A surface that mixes exposed hydrophobic side chains with many carboxylates asks two things of an antibody: it must cover the nonpolar groups, and it must leave the charged ones either solvated or paired. The site considered here, on a BON domain-containing protein from Micromonosporaceae, is such a surface, formed by helices and their adjoining loops. All structures and binding effects described are computed, and none has been measured.

Target sequence: MIIDQHVESELHQLLIEDERIAEQGIRVVRTEDGVSLVGEVESADRRDLICQVIAEAFPELPVHCNIGLTRVHEPQDVEEL

Starting antibody Fv: VH: QVQLVQSGAEVKKPGESVKVSCKASGYTFTDYSIHWVRQAPGQGLEWMGWINLSNDNIQYNEKFKGRVTITADKSTSTAYMELSSLRSEDTAVYYCARLGYYDAYWGQGTTVTVSS VL: DIQMTQSPSSLSASVGDRVTITCKASQNVLSLLAWYQQKPGKAPKLLISSASRLGSGVPSRFSGSGSGTDFTLTISSLQPEDFATYFCQQHYRAPRTFGQGTKVEIK

A model of the two together, with the target as the first chain:
Amino acid sequence: MIIDQHVESELHQLLIEDERIAEQGIRVVRTEDGVSLVGEVESADRRDLICQVIAEAFPELPVHCNIGLTRVHEPQDVEEL
Amino acid sequence: QVQLVQSGAEVKKPGESVKVSCKASGYTFTDYSIHWVRQAPGQGLEWMGWINLSNDNIQYNEKFKGRVTITADKSTSTAYMELSSLRSEDTAVYYCARLGYYDAYWGQGTTVTVSS
Amino acid sequence: DIQMTQSPSSLSASVGDRVTITCKASQNVLSLLAWYQQKPGKAPKLLISSASRLGSGVPSRFSGSGSGTDFTLTISSLQPEDFATYFCQQHYRAPRTFGQGTKVEIK
């Protein structure tokens, strides 16, 4: 499948506007054979949901789901472990 | 050239099952999904479900869940749709289709008539 | 499920006429809407995807517009081969749903 600016734009619009995900920090990056989703989200479940929603709307598009997980810092400081 | 060829017309009685085949040619079968869509006489189109042949994922329209089974035989490049517990309302033309972003390829349709 | 409602259900037109068909979605489908043409006894043929993207080999007299819930198919100058039934389809969420169709007949 040849990926053009239309497909990238539709994917980005879906990422922003779909009420199940509503993510503005995920970028769509063209690859040789498809697209890659790049960014970070707070959980593996949210990543999987985003990739599932995209697969439902674009079932023939090769999508590489390179969404990472946001690092969570421990709430404790020095001396209080 | 992409071609989807379906099995022939079927006449069934209520309560029976029907299994429609869809043989694909002219492309790499396992790179694409196959959709099933039906059309009752004089009516619109109704999506039944799809199978993604690259990963074997299947999604059904909830309206038909429990009565529709979608399968495929990759060695023969053939997809199947089976509809069980047939009712007169299931009388329709059943299509298989490869529905892409830029193009669509449809089988010729299979008429299924359910009558008592 | 996302319901798709077309207007009109049918229309009569002459060769050369400008024809406009509308499609309304019950909820936001972004721009992920297709238009199909179907002639009696034949499978549907893709005309438009993503609201406005012309399908391969489709004449430029066909155009699509809209986003969200309101979409339009336009035939700028109707030709004899354009007398058919037209369907919209959202391809945003499963189940993929179709409009009830608009029959374009010769006047």

Numbering runs sequentially along each chain, without an antibody numbering scheme. Antibody residues carry the label VH or VL, and unlabelled residues belong to the target.

In the starting model, VH Y101 and VH Y102 of CDR-H3 lie against V7, while VH Y101 and VL L32 share F58. VL L30 and VL Y92 cover L14, and VH W50 rests on P59. Around them, VL R53 pairs with D4, and VL R93 with D18 and E19. This design is the current lead at the outset, and each candidate is made from the current lead and compared with it.

The VL S50→Y variant shows poorer predicted binding. The CDR-L2 serine only grazes E10, whereas tyrosine packs against both E10 and F58. Added contact is not necessarily favorable, and the ring may cost the E10 carboxylate some of its solvation.

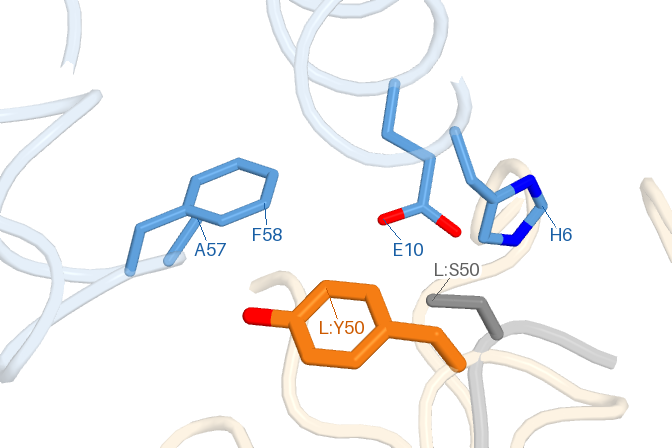
VL S50→Y near H6, E10, A57 and F58, with the old side chain in gray, the new one in orange and target residues in blue. In every panel, a dashed line is a polar contact in that particular model; a bond that most other predictions lack is treated as absent in the text.

The VH Y32→W variant's predicted affinity is essentially maintained. Either ring at this CDR-H1 position lies against E60, so the larger indole seems to do the same job. VH Y102 gains packing and a backbone hydrogen bond with I2, without a clear net benefit, and the mutation is not kept.

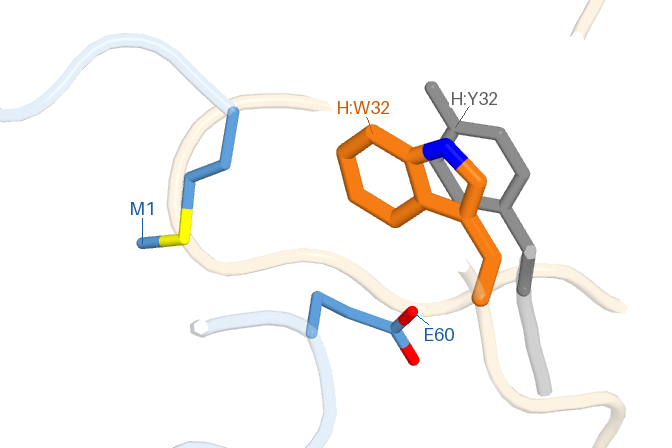
VH Y32→W beside M1 and E60.

With VL R96→Y, predicted binding is greatly diminished. The CDR-L3 arginine makes only light contact with E56, A57 and P59, and the variant cannot be placed reliably on the target. A flexible cation may suit this acidic neighborhood in a way that a rigid, neutral ring cannot.

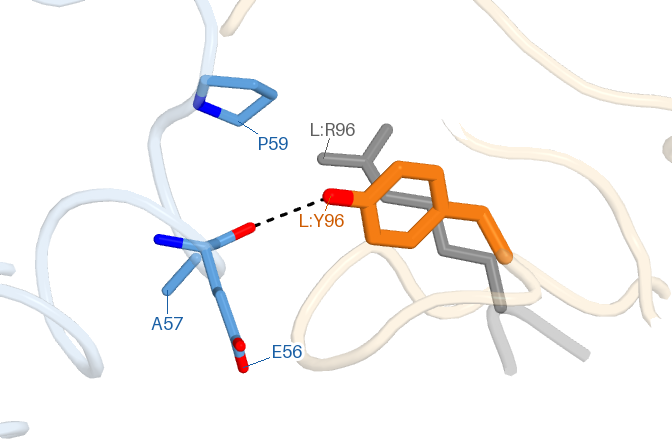
VL R96→Y with E56, A57 and P59.

VH Y102→R lowers predicted affinity sharply. Tyrosine covers M1 and V7, while the arginine variant has no dependable binding geometry. Although the target is acidic overall, these two side chains are nonpolar and probably favor a ring over a charge.

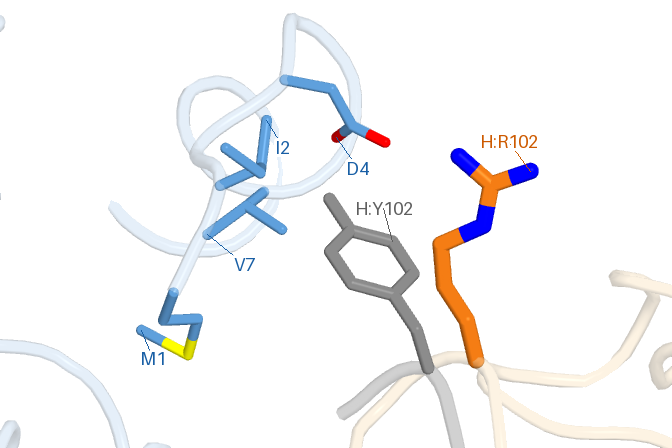
VH Y102→R among M1, I2, D4 and V7.

The pair VH L99→H + VL Y92→R is predicted to impair binding. VH L99, in CDR-H3, hardly reaches E60, but VL Y92, in CDR-L3, both covers L14 and hydrogen-bonds to D18. Losing that dual role is a plausible cause, though the variant's placement is uncertain and the two mutations cannot be separated.

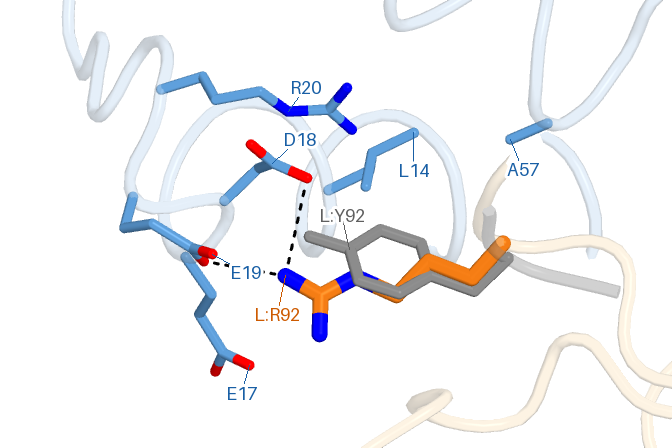
VL Y92→R with L14, E17, D18, E19, R20 and A57.

The predicted effect of VH G100→T + VL S31→D is strongly negative. The original residues just brush the target, VH G100 at E60 and VL S31 at E10 and Q13, and no reliable complex emerges for the variant. Threonine could restrict the CDR-H3 backbone, or aspartate in CDR-L1 could repel E10, or both.

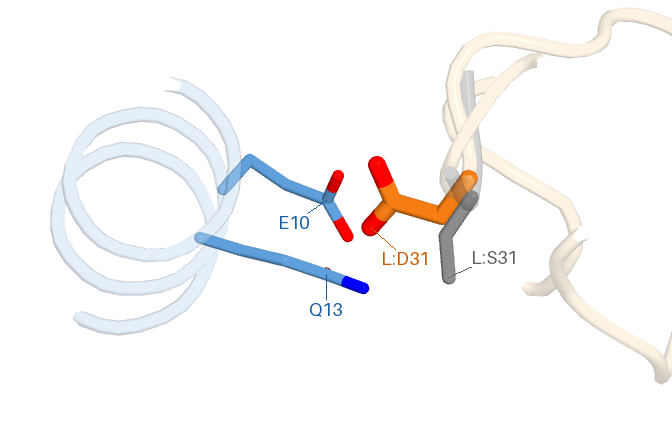
VL S31→D near E10 and Q13, with the variant laid onto the earlier design's pose.

The VH L99→F + VL L30→V candidate shows much poorer predicted binding. In CDR-L1, VL L30 spans Q13, L14 and E17, a reach that valine may lack, while phenylalanine adds bulk where VH L99 scarcely meets E60. The complex is too uncertain to interpret, and neither mutation can be blamed individually.

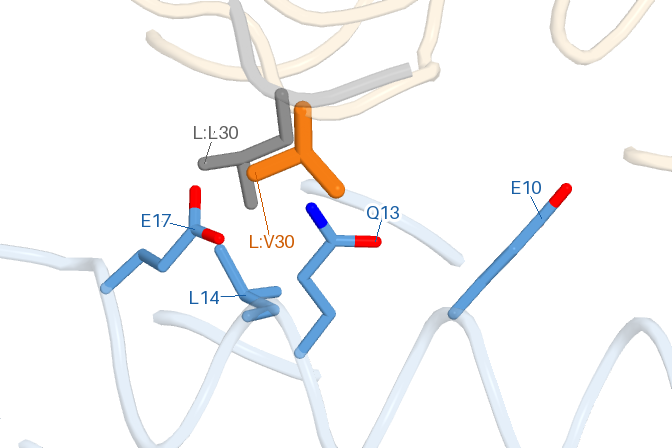
VL L30→V facing E10, Q13, L14 and E17.

The VH Y101→T variant's predicted affinity decreases. Threonine hydrogen-bonds to E60, with a backbone bond as well, but gives up the tyrosine's packing on V7 and F58. The new polar contacts apparently do not repay the loss of hydrophobic cover.

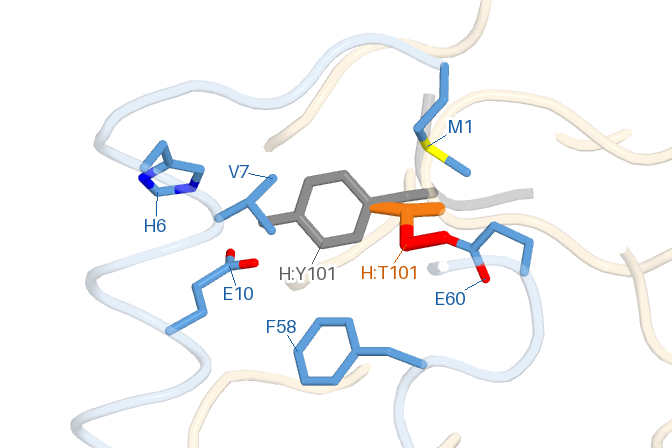
VH Y101→T surrounded by M1, H6, V7, E10, F58 and E60.

With VL R93→N, modelled binding is greatly diminished. This CDR-L3 arginine forms salt bridges to D18 and E19, despite lying close to the like-charged R20. The asparagine variant has no trustworthy placement, but a short, neutral amide would be expected to forfeit both reach and electrostatic attraction.

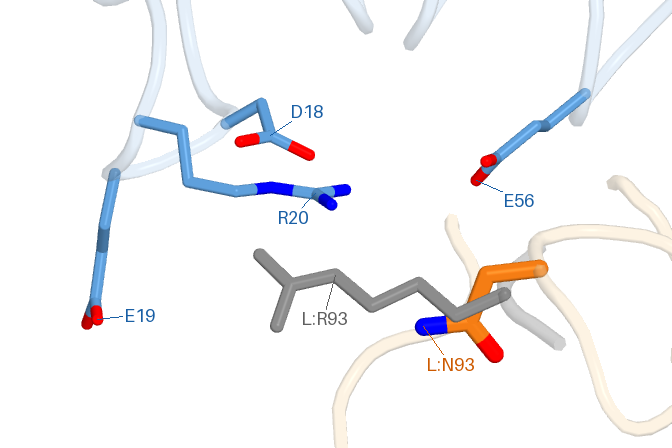
VL R93→N with D18, E19, R20 and E56.

VL Y92→W lowers predicted affinity markedly, and how the variant sits on the target is unresolved. Tryptophan is still aromatic, but it is wider and lacks a hydroxyl. The phenol's shape may be what lets one residue cover L14 and bond to D18 at once.

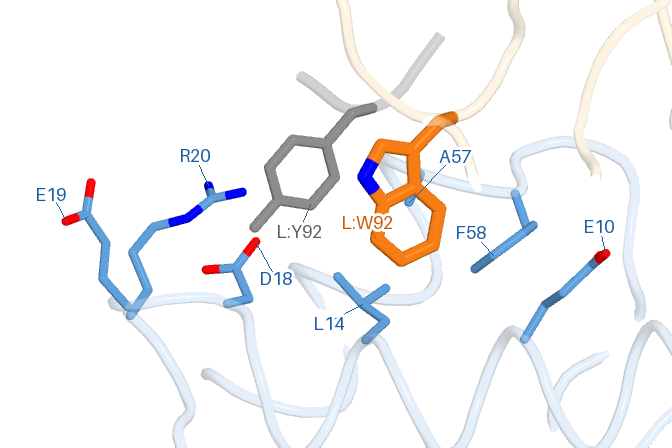
VL Y92→W with nearby residues including L14, D18, A57 and F58.

VH S54→R is predicted to improve binding. The CDR-H2 serine has no consistent contact with the target, whereas arginine reaches P62 and packs against it. VH Y102 also gains a hydrogen bond to the I2 backbone. The long side chain seems to extend the interface at its edge, and its charge may suit the acidic surroundings, although no salt bridge appears. This candidate becomes the current lead.

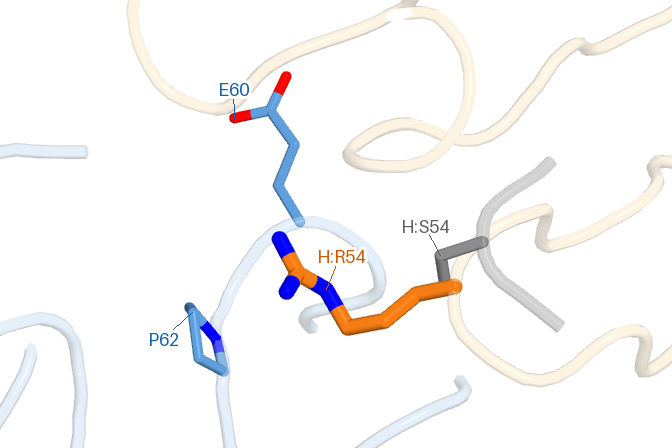
VH S54→R near E60 and P62.

The predicted effect of VH S33→V is positive. In the current lead, this CDR-H1 serine only skims P59. Valine packs on P59 and E60 and makes a backbone hydrogen bond to E60, suggesting that a small branched hydrocarbon fits well against the proline. Elsewhere, VH Y102 gains contact with D4, and VL R93 with E56. The mutation joins VH S54→R in the current lead.

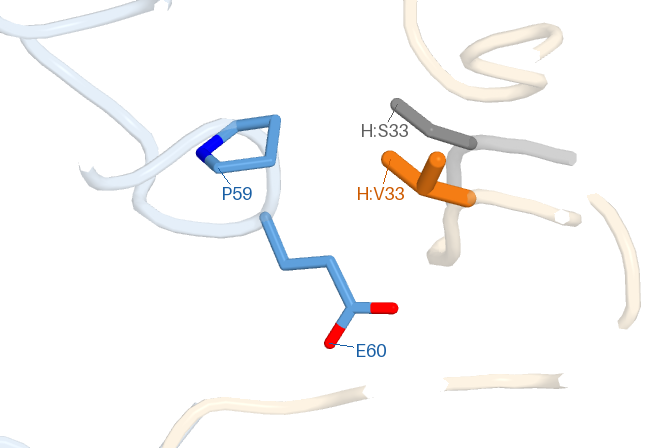
VH S33→V against P59 and E60.

The VL S50→W variant shows poorer predicted binding. Serine now hydrogen-bonds to E10, and tryptophan trades that bond for packing on E10 and F58. VL R53 gains contact with H6, but VH Y102 loses its hold on M1 and I2. Taken with the tyrosine result, this suggests that a large ring here crowds a spot better served by a small polar group.

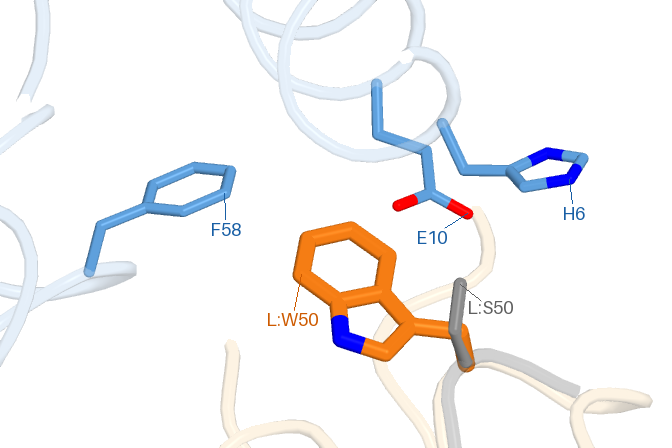
VL S50→W with H6, E10 and F58.

For VH Y32→W + VL A94→V, predicted affinity increases. The tryptophan now touches M1 as well as E60, while valine in CDR-L3 keeps alanine's packing and backbone hydrogen bond with E56. VH Y101 gains a backbone bond to E60 as VH V33 loses one, and it gives up contact with M1 and a bond to E10. VL Y92 adds packing on D18. Tryptophan alone was neutral, but in an earlier background, so the gain cannot be assigned to either mutation. Both pass into the current lead.

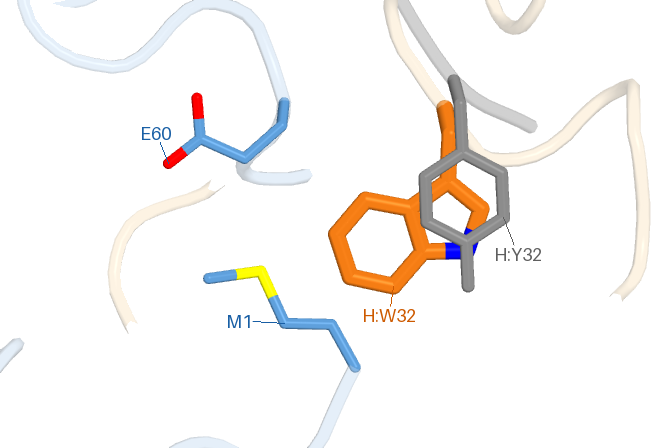
VH Y32→W with M1 and E60.

With VH L99→Y, predicted binding is roughly preserved. Neither side chain does more than graze E60, and the changes elsewhere appear to cancel. VH H35 bonds to E60, and both VH Y101 and VL R53 engage E10, but VH Y101 loses its backbone bond to E60 and VH Y102 leaves M1 and V7. Leucine stays.

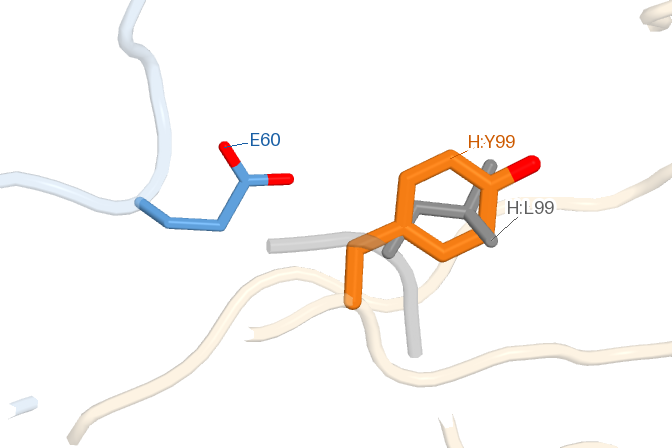
VH L99→Y near E60.

VL L30→I leaves predicted affinity about the same. Isoleucine retains the packing on L14 and E17 and adds Q13, so an aliphatic side chain of equal size seems an adequate substitute. The current lead is unchanged.

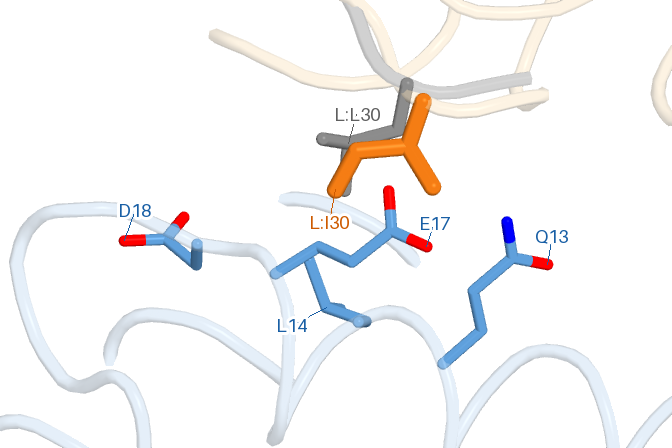
VL L30→I facing Q13, L14, E17 and D18.

VL R96→M is predicted to impair binding. In the current lead, arginine donates hydrogen bonds to the backbone of E56 and A57. Methionine is long and flexible but has no side-chain donor, and it makes only marginal contact with E56. Packing of VL Y92 on D18 and of VL R93 on E56 is also lost. Both this result and the tyrosine substitution point to the guanidinium group as the useful feature.

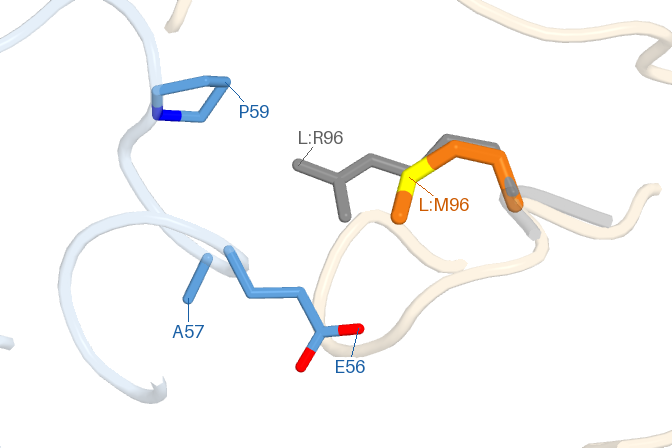
VL R96→M with E56, A57 and P59.

The best design overall carries VH Y32→W + VH S33→V + VH S54→R + VL A94→V. It is predicted to bind far better than the starting antibody, and its interface is modelled with confidence.

Final antibody Fv: VH: QVQLVQSGAEVKKPGESVKVSCKASGYTFTDWVIHWVRQAPGQGLEWMGWINLRNDNIQYNEKFKGRVTITADKSTSTAYMELSSLRSEDTAVYYCARLGYYDAYWGQGTTVTVSS VL: DIQMTQSPSSLSASVGDRVTITCKASQNVLSLLAWYQQKPGKAPKLLISSASRLGSGVPSRFSGSGSGTDFTLTISSLQPEDFATYFCQQHYRVPRTFGQGTKVEIK

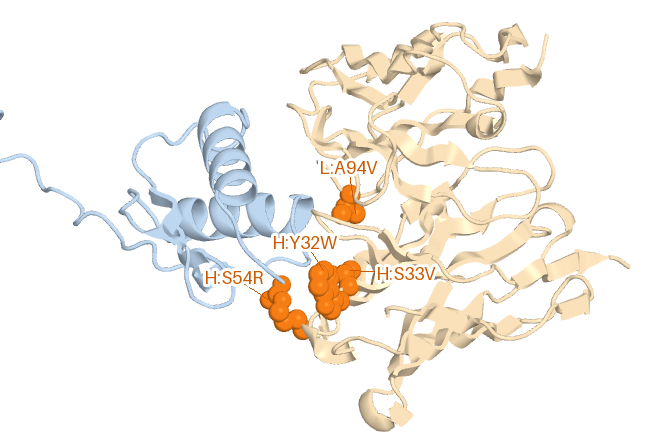
The whole final complex, with the target in pale blue, the antibody in pale orange and the side chains that differ from the start as orange spheres.

For this target, the predictions favor aromatic and aliphatic cover over the nonpolar patch. Tyrosines at VH 101 and VH 102 lie across V7, F58 and M1, and tyrosine at VL 92 joins L14 packing to a D18 hydrogen bond. Leucine or isoleucine suits VL 30. Valine at VH 33 sits on P59 alongside VH W50, and VH W32 and VL V94 are favored as a pair.

Arginine is favored where it can reach the target's loops and backbone. In the final model, VH R54 packs on P62 and bonds to the backbone of P59 and L61, while VL R96 bonds to that of E56 and A57. Arginine is also preferred at VL 93, although it ends up packing on R20 and E56 without its original salt bridges. The predictions argue against large rings at VL 50, tryptophan at VL 92, neutral replacements for VL R93 or VL R96, and trading the CDR-H3 tyrosines for small polar or charged side chains.